# Side-chain changes in a minibinder against EACC1

The surface that the binder covers on EACC1, an effector-associated constant component from an unclassified Streptomyces, consists of helices and adjoining loops that mix nonpolar, polar and acidic residues. A 75-residue minibinder lies across it with two helices. All structures and outcomes here come from computation, and none has been tested at the bench.

Target sequence (possibly a single domain of the protein): MSSHTYAIRVGGDSGGEDLRRLAQWLRDDEYVGEAGALSFEAGPPVEGAMGAAFDLIQFCVDSGFQTANLILAVSLWRGTRSVPPEVTIERDGVRIEVRGADPDTVARLAARLENG

Starting binder: SLEKIKGLEKMEKLLIKLIKEVKKEIKRVEEESDPDDEKAIKELKELKFNKRFLKSTLKKARKILKREKAELAAQ

Predicted complex (target, then binder):
């Protein structure tokens, strides 16, 4: 049985508030819950930084889940923020940055994650 | 803001396109496959789940877009 694990991080100097809001956004989606399991984990300490460590969301899904759907959900959430933060999604060592809802960008980013 | 509305409208158009594409793929698989084919059954289940997710996401995008347009009009 194959599955995929996505690691989702939100950029920012405070570390955690936006990630927690994104996690709530994803958990509130019934179809995200049907697709897989979400967990909220503290990220490793950042060497040289005072205080905050990045937290991350792990999203483990069946292989039939479409990567573009995750990118679209994150892009929509970013659209609800007054200052949309940078979001990084990683799968199998391939990392992408979600910046907007542009159709060509979503398709290109999904292909990178699926083919890498 | 107006930039946020434009971004949401682009996302709405993308979601509509993706829903049309997944509907076409569902029809193709249903027409081209033996209904007892286990691979086709699994593929259809995944495609139908993808379609439901895209429709749910589109509904959310439209709700946010309506709210953002109302806020802009009130300024």
């Amino acid at each position: 049985m194959s599955s995929h694990t996505y690691a989702i991080r939100v950029g920012g100097d405070s570390g955690g508030e936006d990630l927690r809001r994104l996690a709530q956004w994803l958990r509130d989606d019934e179809y995200v819950g049907e697709a897989g399991a979400l967990s909220f984990e503290a990220g490793p300490p950042v060497e040289g930084a005072m205080g905050a460590a990045f937290d991350l969301i792990q999203f483990c899904v069946d292989s039939g889940f479409q990567t573009a759907n995750l990118i679209l959900a994150v892009s929509l959430w970013r659209g609800t923020r007054s200052v949309p933060p940078e979001v990084t999604i990683e799968r199998d060592g391939v990392r992408i940055e979600v910046r907007g809802a542009d159709p060509d960008t979503v398709a290109r980013l999904a292909a990178r994650l699926e083919n890498g | 803001s107006l930039e946020k509305i434009k971004g949401l409208e682009k996302m709405e158009k993308l979601l509509i396109k993706l829903i049309k594409e997944v509907k076409k793929e569902i029809k193709r698989v249903e027409e081209e496959s033996d209904p007892d084919d286990e691979k086709a059954i699994k593929e259809l289940k995944e495609l139908k789940f993808n379609k439901r997710f895209l429709k749910s996401t589109l509904k959310k995008a439209r709700k946010i877009l309506k709210r953002e347009k109302a806020e802009l009009a009130a300024q």

At the start, the binder's first helix rests against target L72, S75, L76 and the region around P103. Its second helix covers target Y31, Q66 and N69 and also reaches L76. Each trial alters the running best, initially this starting design, and is compared with it. All changes are in the binder.

## 1. L18I, F49Y, L54M and K60Y

Together, L18I, F49Y, L54M and K60Y are predicted to be very harmful, and the starting design stays. Originally L18 touches target L72, F49 lies against target Y31, E34 and A35, L54 grazes target N69 and L72, and K60 forms a salt bridge with target D29. Tyrosine cannot keep that charge pairing, but the variant has no reliable placement and no single change can be blamed.

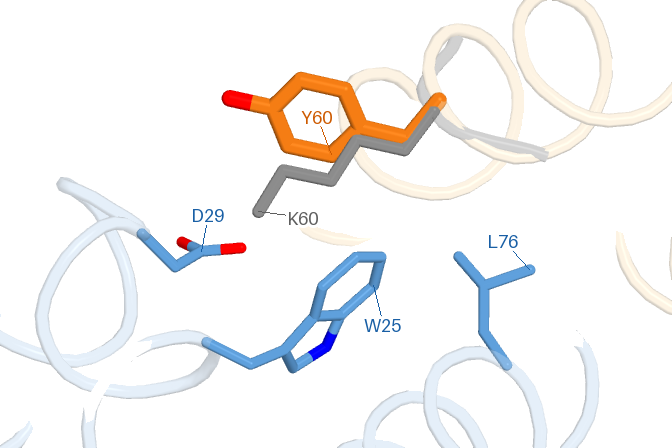
K60Y near target W25, D29 and L76, with the variant laid onto the earlier pose and the old side chain gray, the new one orange and target residues blue. Dashes in these pictures mark polar contacts in a single prediction; the discussion ignores those that don't recur across predictions.

## 2. N50Y

N50Y comes out behind in the prediction and is dropped. In the second helix, N50 touches target Q66 and hydrogen-bonds to target N69. The variant cannot be positioned with confidence, but a bulky ring plausibly fits poorly where a compact amide served.

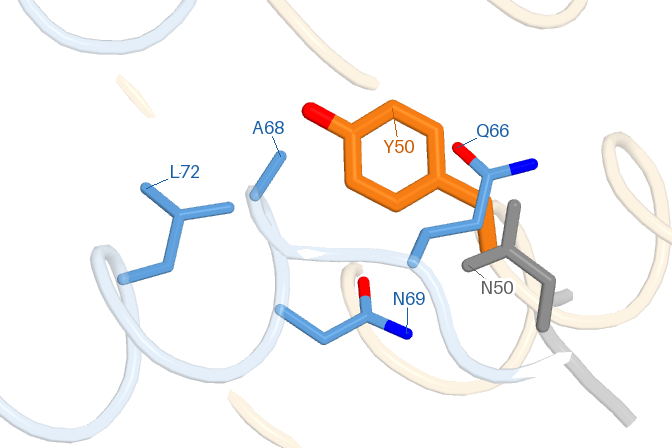
N50Y with target Q66, A68, N69 and L72.

## 3. E46D

With E46D the modelled interface improves, and the variant becomes the running best. Both acids touch target G64, although aspartate also sits near the like charge of target D62. Elsewhere, binder K42 gains a salt bridge to D62, and binder F53 reaches target V32 and F65. The shorter side chain may let the second helix settle enough to outweigh the repulsion.

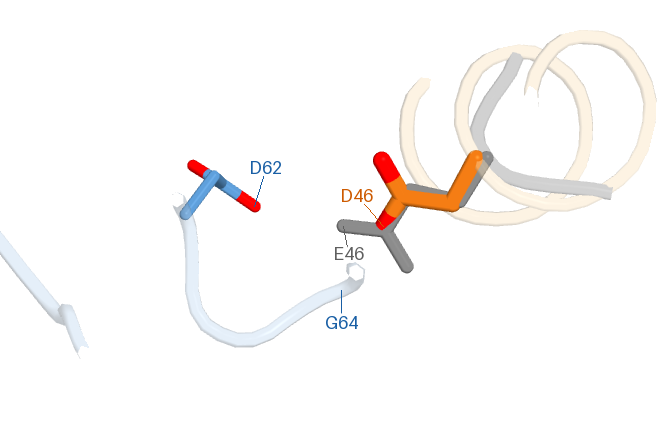
E46D with target D62 and G64.

## 4. D46Q

D46Q is predicted to be harmful, so aspartate stays. Glutamine removes the like-charge pairing with target D62 but only brushes target G64. Binder K42 loses its salt bridge and binder N50 its packing against target Q66, while binder K60 gains contact with target W25. Since glutamate also trails aspartate, short length may matter more here than charge.

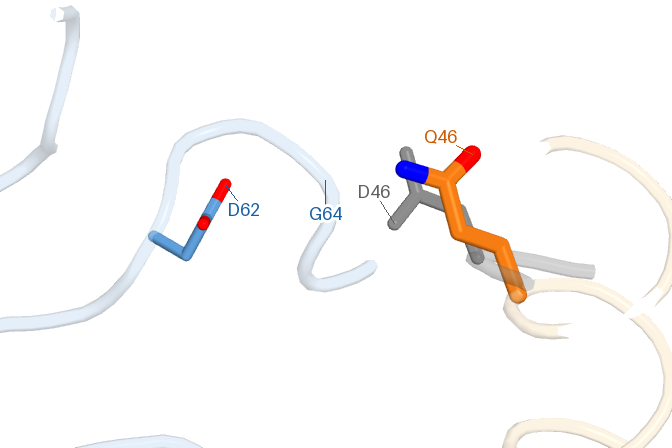
D46Q with target D62 and G64.

## 5. L14Q

The modelled interface deteriorates with L14Q, which is not kept. In the first helix, L14 meets a nonpolar patch of target L72, P103 and V106. Glutamine still touches P103 and V106 and hydrogen-bonds to the P103 backbone, but loses L72. The new bond may not repay the cost of putting an amide in this patch.

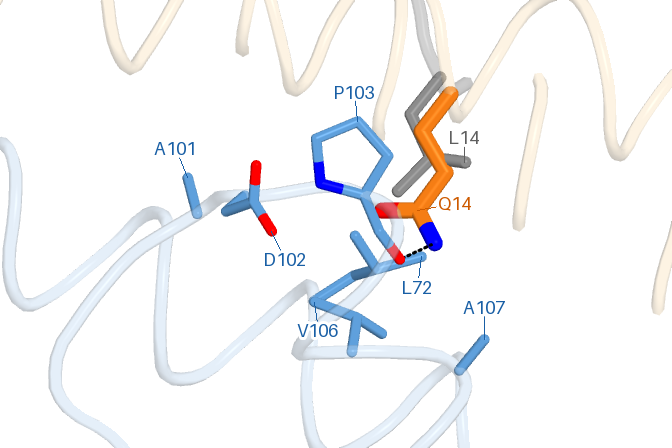
L14Q with target L72, A101, D102, P103, V106 and A107.

## 6. K4Y

K4Y falls far behind in the prediction and is discarded. In the running best, K4, near the binder's N-terminus, hydrogen-bonds to the backbone of target R81. A flexible amine may suit this edge better than a rigid ring, although the variant's pose is too uncertain to explain so large a loss.

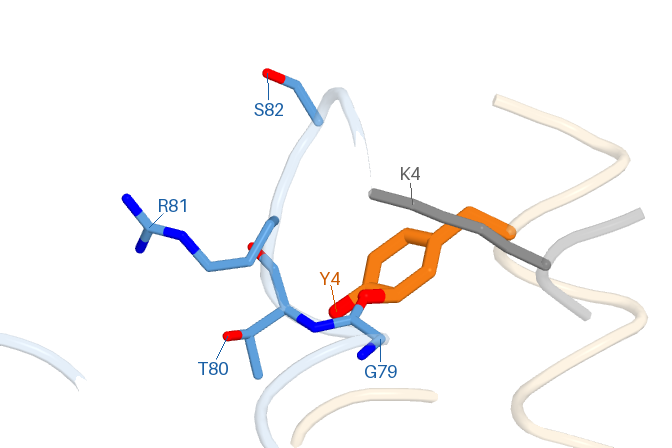
K4Y with target G79, T80, R81 and S82.

## 7. M11I

M11I is predicted to be harmless but no help, and methionine stays. In the first helix, M11 touches target S75, L76 and A101, whereas isoleucine keeps only S75. The unchanged outcome suggests that methionine's wider reach contributes little.

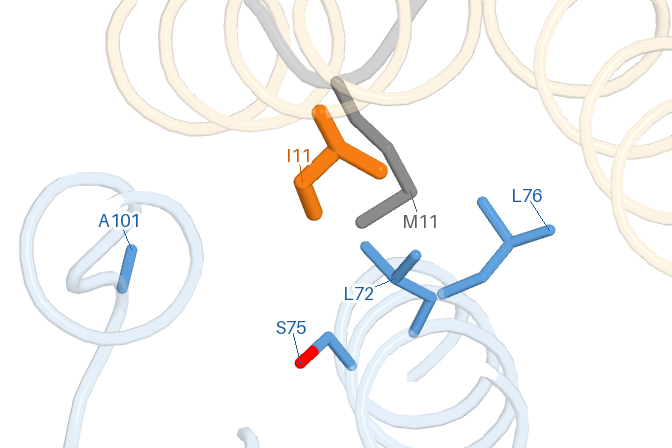
M11I with target L72, S75, L76 and A101.

## 8. L54A

L54A comes out far ahead in the prediction and joins the running best. Leucine only grazes target N69 and L72, and alanine only N69. The gains appear a turn away, where binder N50 now touches target F65, hydrogen-bonds to the target Q66 backbone and uses its own backbone to bond with N69. Removing bulk probably lets this polar network seat more closely.

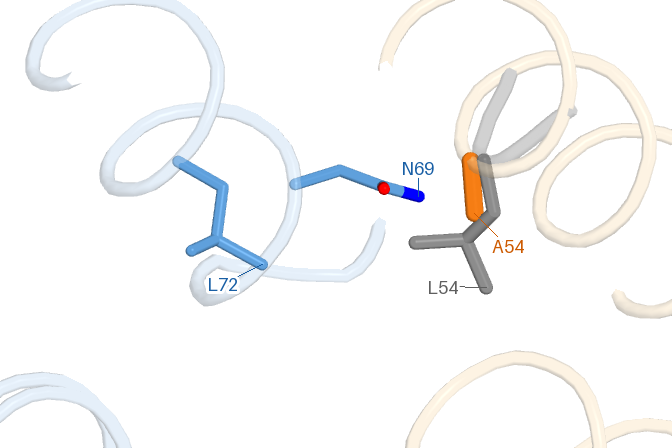
L54A with target N69 and L72.

## 9. S56I

S56I is predicted to be harmful, and serine is retained. Serine touches target Y31, while isoleucine also reaches target D28 and E30. Binder L18, D46 and F49 gain contacts, but D46 loses target G64, binder R52 loses Y31 and binder F53 loses target V32. A larger nonpolar group beside acidic residues may be unfavorable and may shift the helix.

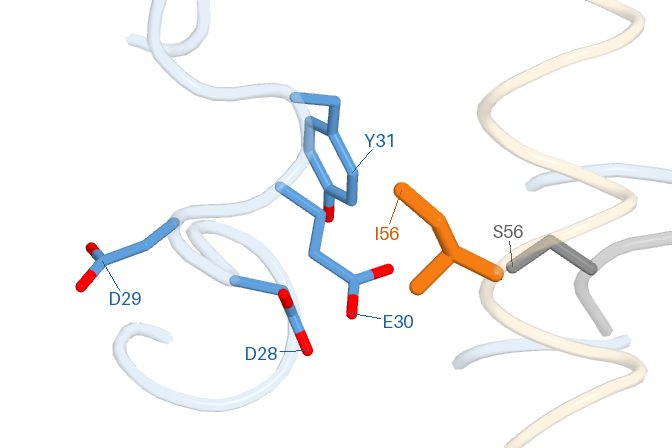
S56I with target D28, D29, E30 and Y31.

## 10. K4P, L14D, L15M and F53D

With K4P, L14D, L15M and F53D, the modelled interface deteriorates sharply, and all are dropped. Beforehand, K4 skims target G79, T80 and R81, L14 and L15 share target L72, and F53 contacts target Y31, V32, F65 and N69. No dependable pose emerges. Acids at largely nonpolar sites and proline in a helix are plausible causes that this trial cannot separate.

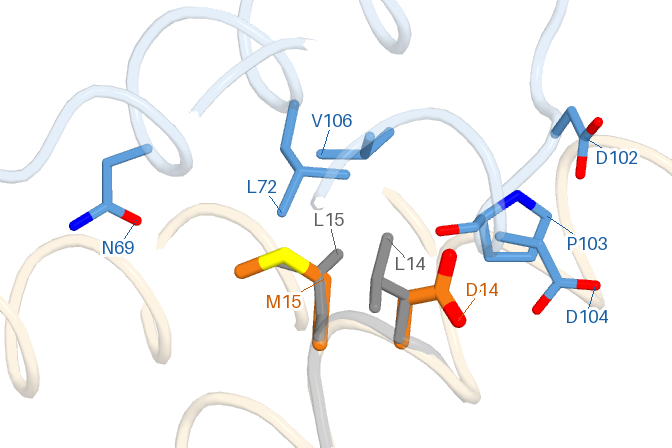
L14D and L15M, with the variant laid onto the earlier pose, near target N69, L72, D102, P103, D104 and V106.

## 11. L15V, F49L, A54G and K60H

The combination of L15V, F49L, A54G and K60H is predicted to be very harmful and is not kept. V15 still touches target L72, and G54 still skims target N69. L49 keeps target E34 and A35 but loses Y31. H60 trades the salt bridge with target D29 for a hydrogen bond and touches target W25. Lost aromatic contact, weaker charge pairing and a helix loosened by glycine could each contribute.

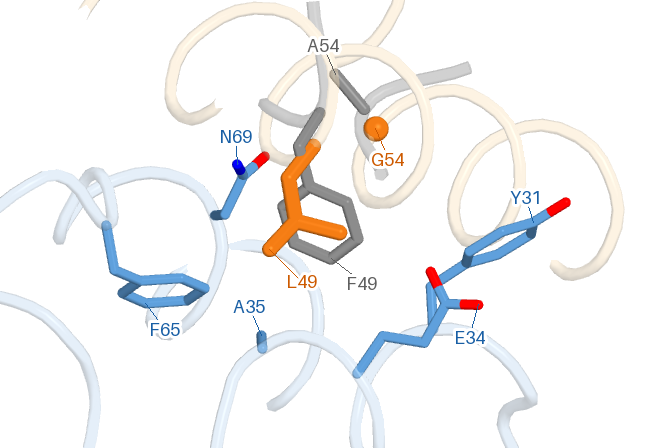
F49L and A54G with target Y31, E34, A35, F65 and N69.

## 12. M11V

M11V comes out ahead in the prediction and is carried forward. Valine keeps methionine's contacts with target S75, L76 and A101, while binder L8 gains target G79 and binder L18 gains target N69. Being smaller than methionine or isoleucine, valine may let the first helix lie closer.

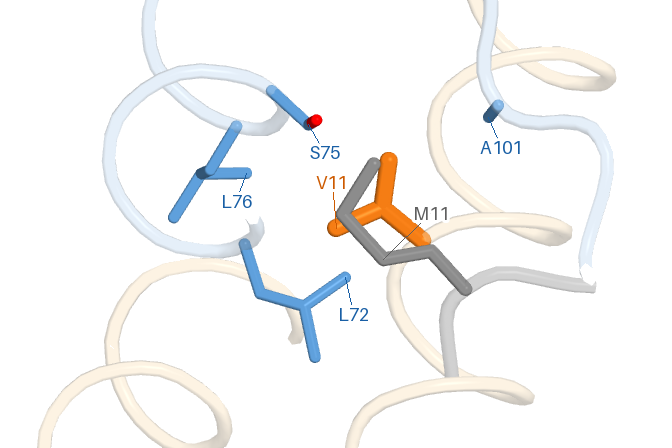
M11V with target L72, S75, L76 and A101.

## 13. S33T

S33T leaves the modelled interface about as good as before and is not adopted. The position lies in a binder loop, where neither serine nor threonine makes lasting contact with the target, consistent with an extra methyl group having little effect.

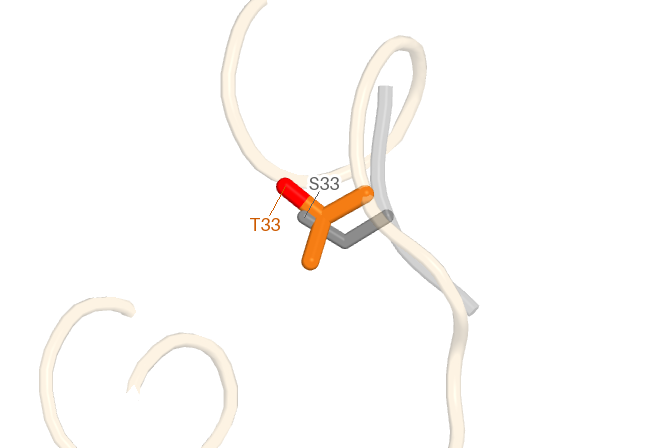
S33T, with no target residue close enough to be drawn.

## 14. K10M, F49M, R52L and A61W

K10M, F49M, R52L and A61W together land far behind in the prediction, leaving the running best unchanged. Beforehand, K10 touches target A101, F49 and R52 both lie against target Y31, and A61 meets target L76. The variant's placement is unreliable. Disturbed packing around Y31 or crowding by tryptophan could be responsible, but neither is tested alone.

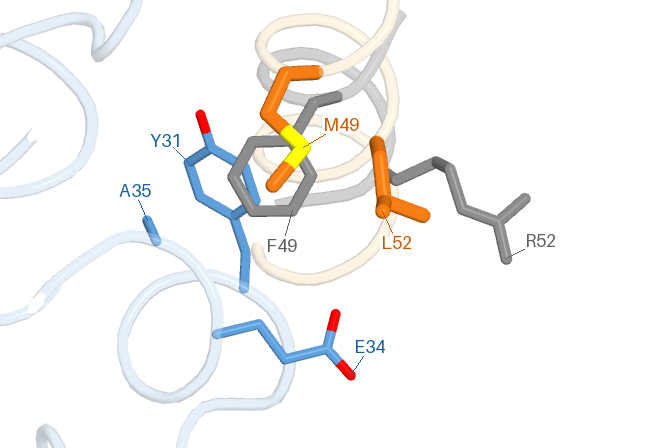
F49M and R52L with target Y31, E34 and A35.

## 15. L14A, L18H, V22I and N50Q

With L14A, L18H, V22I and N50Q, the modelled interface improves, and all four enter the running best. A14 keeps only target P103. H18 retains target A68 and L72, adds Q66 and hydrogen-bonds to N69. I22, like valine, just brushes Q66. Q50 preserves asparagine's bonds to Q66 and N69 but loses the one to the target G64 backbone.

Elsewhere, binder K17 gains target P103 and a salt bridge to target D104, and binder F53 gains target A35, while binder K10 and K42 lose their contacts with target A101 and D62, respectively. The new polar pairings may explain the gain, though no change can take individual credit.

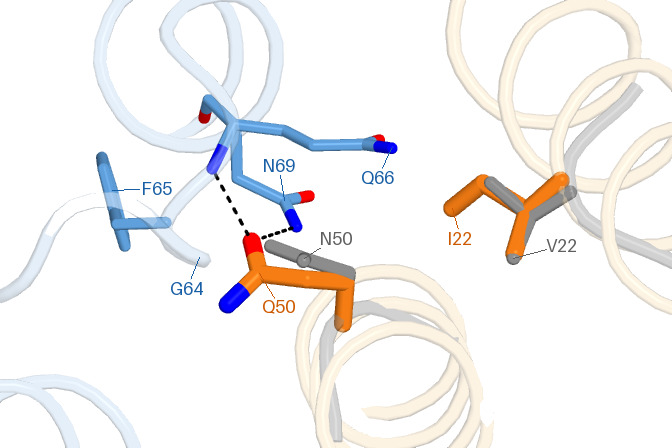
N50Q and V22I with target G64, F65, Q66 and N69.

## 16. V11N

V11N is predicted to be harmless, with no clear gain, so valine remains. Asparagine keeps target S75, L76 and A101 and adds a hydrogen bond to S75, while binder K10 and K13 reach target D102 and P103, respectively. Compact size seems to matter more here than polarity.

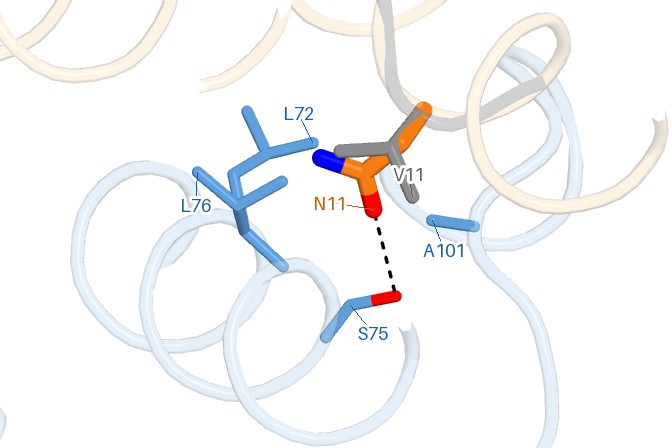
V11N with target L72, S75, L76 and A101.

## The final design

The best design overall comes from trial 15 and carries M11V, L14A, L18H, V22I, E46D, N50Q and L54A. It comes out far ahead of the start in the prediction, with a confidently modelled interface.

Final binder: SLEKIKGLEKVEKALIKHIKEIKKEIKRVEEESDPDDEKAIKELKDLKFQKRFAKSTLKKARKILKREKAELAAQ

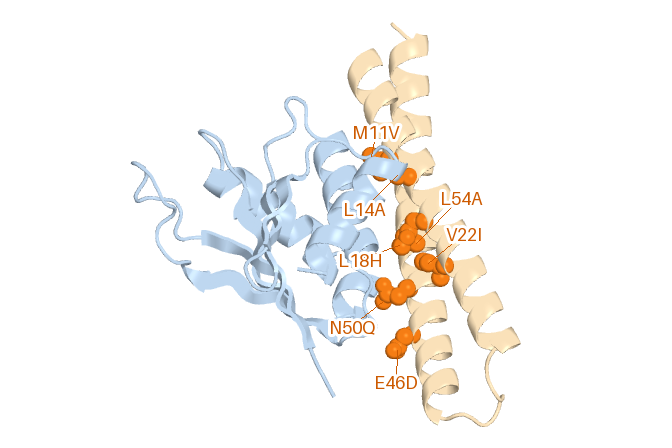
The whole final complex, with the target pale blue, the binder pale orange and side chains that differ from the start as orange spheres.

## What the target wants from a binder

The predictions favor a polar center with largely nonpolar contacts on either side. At the center, target Q66 and N69 take an amide at binder position 50, accompanied by histidine at 18 in the best design. On one side, binder F49 and F53 cover target Y31 and A35, with K60 pairing with target D29, although these three are changed only in combinations. On the other, binder V11, L15, A61 and I64 cover target L72 and L76, while K17 pairs with target D104.

The clearest predicted gains come from shorter side chains: alanine at binder position 54, aspartate at 46 and valine at 11, where asparagine does about as well. The predictions argue against tyrosine at binder positions 4 and 50, glutamine at 14 and 46, and isoleucine beside the acidic residues at 56.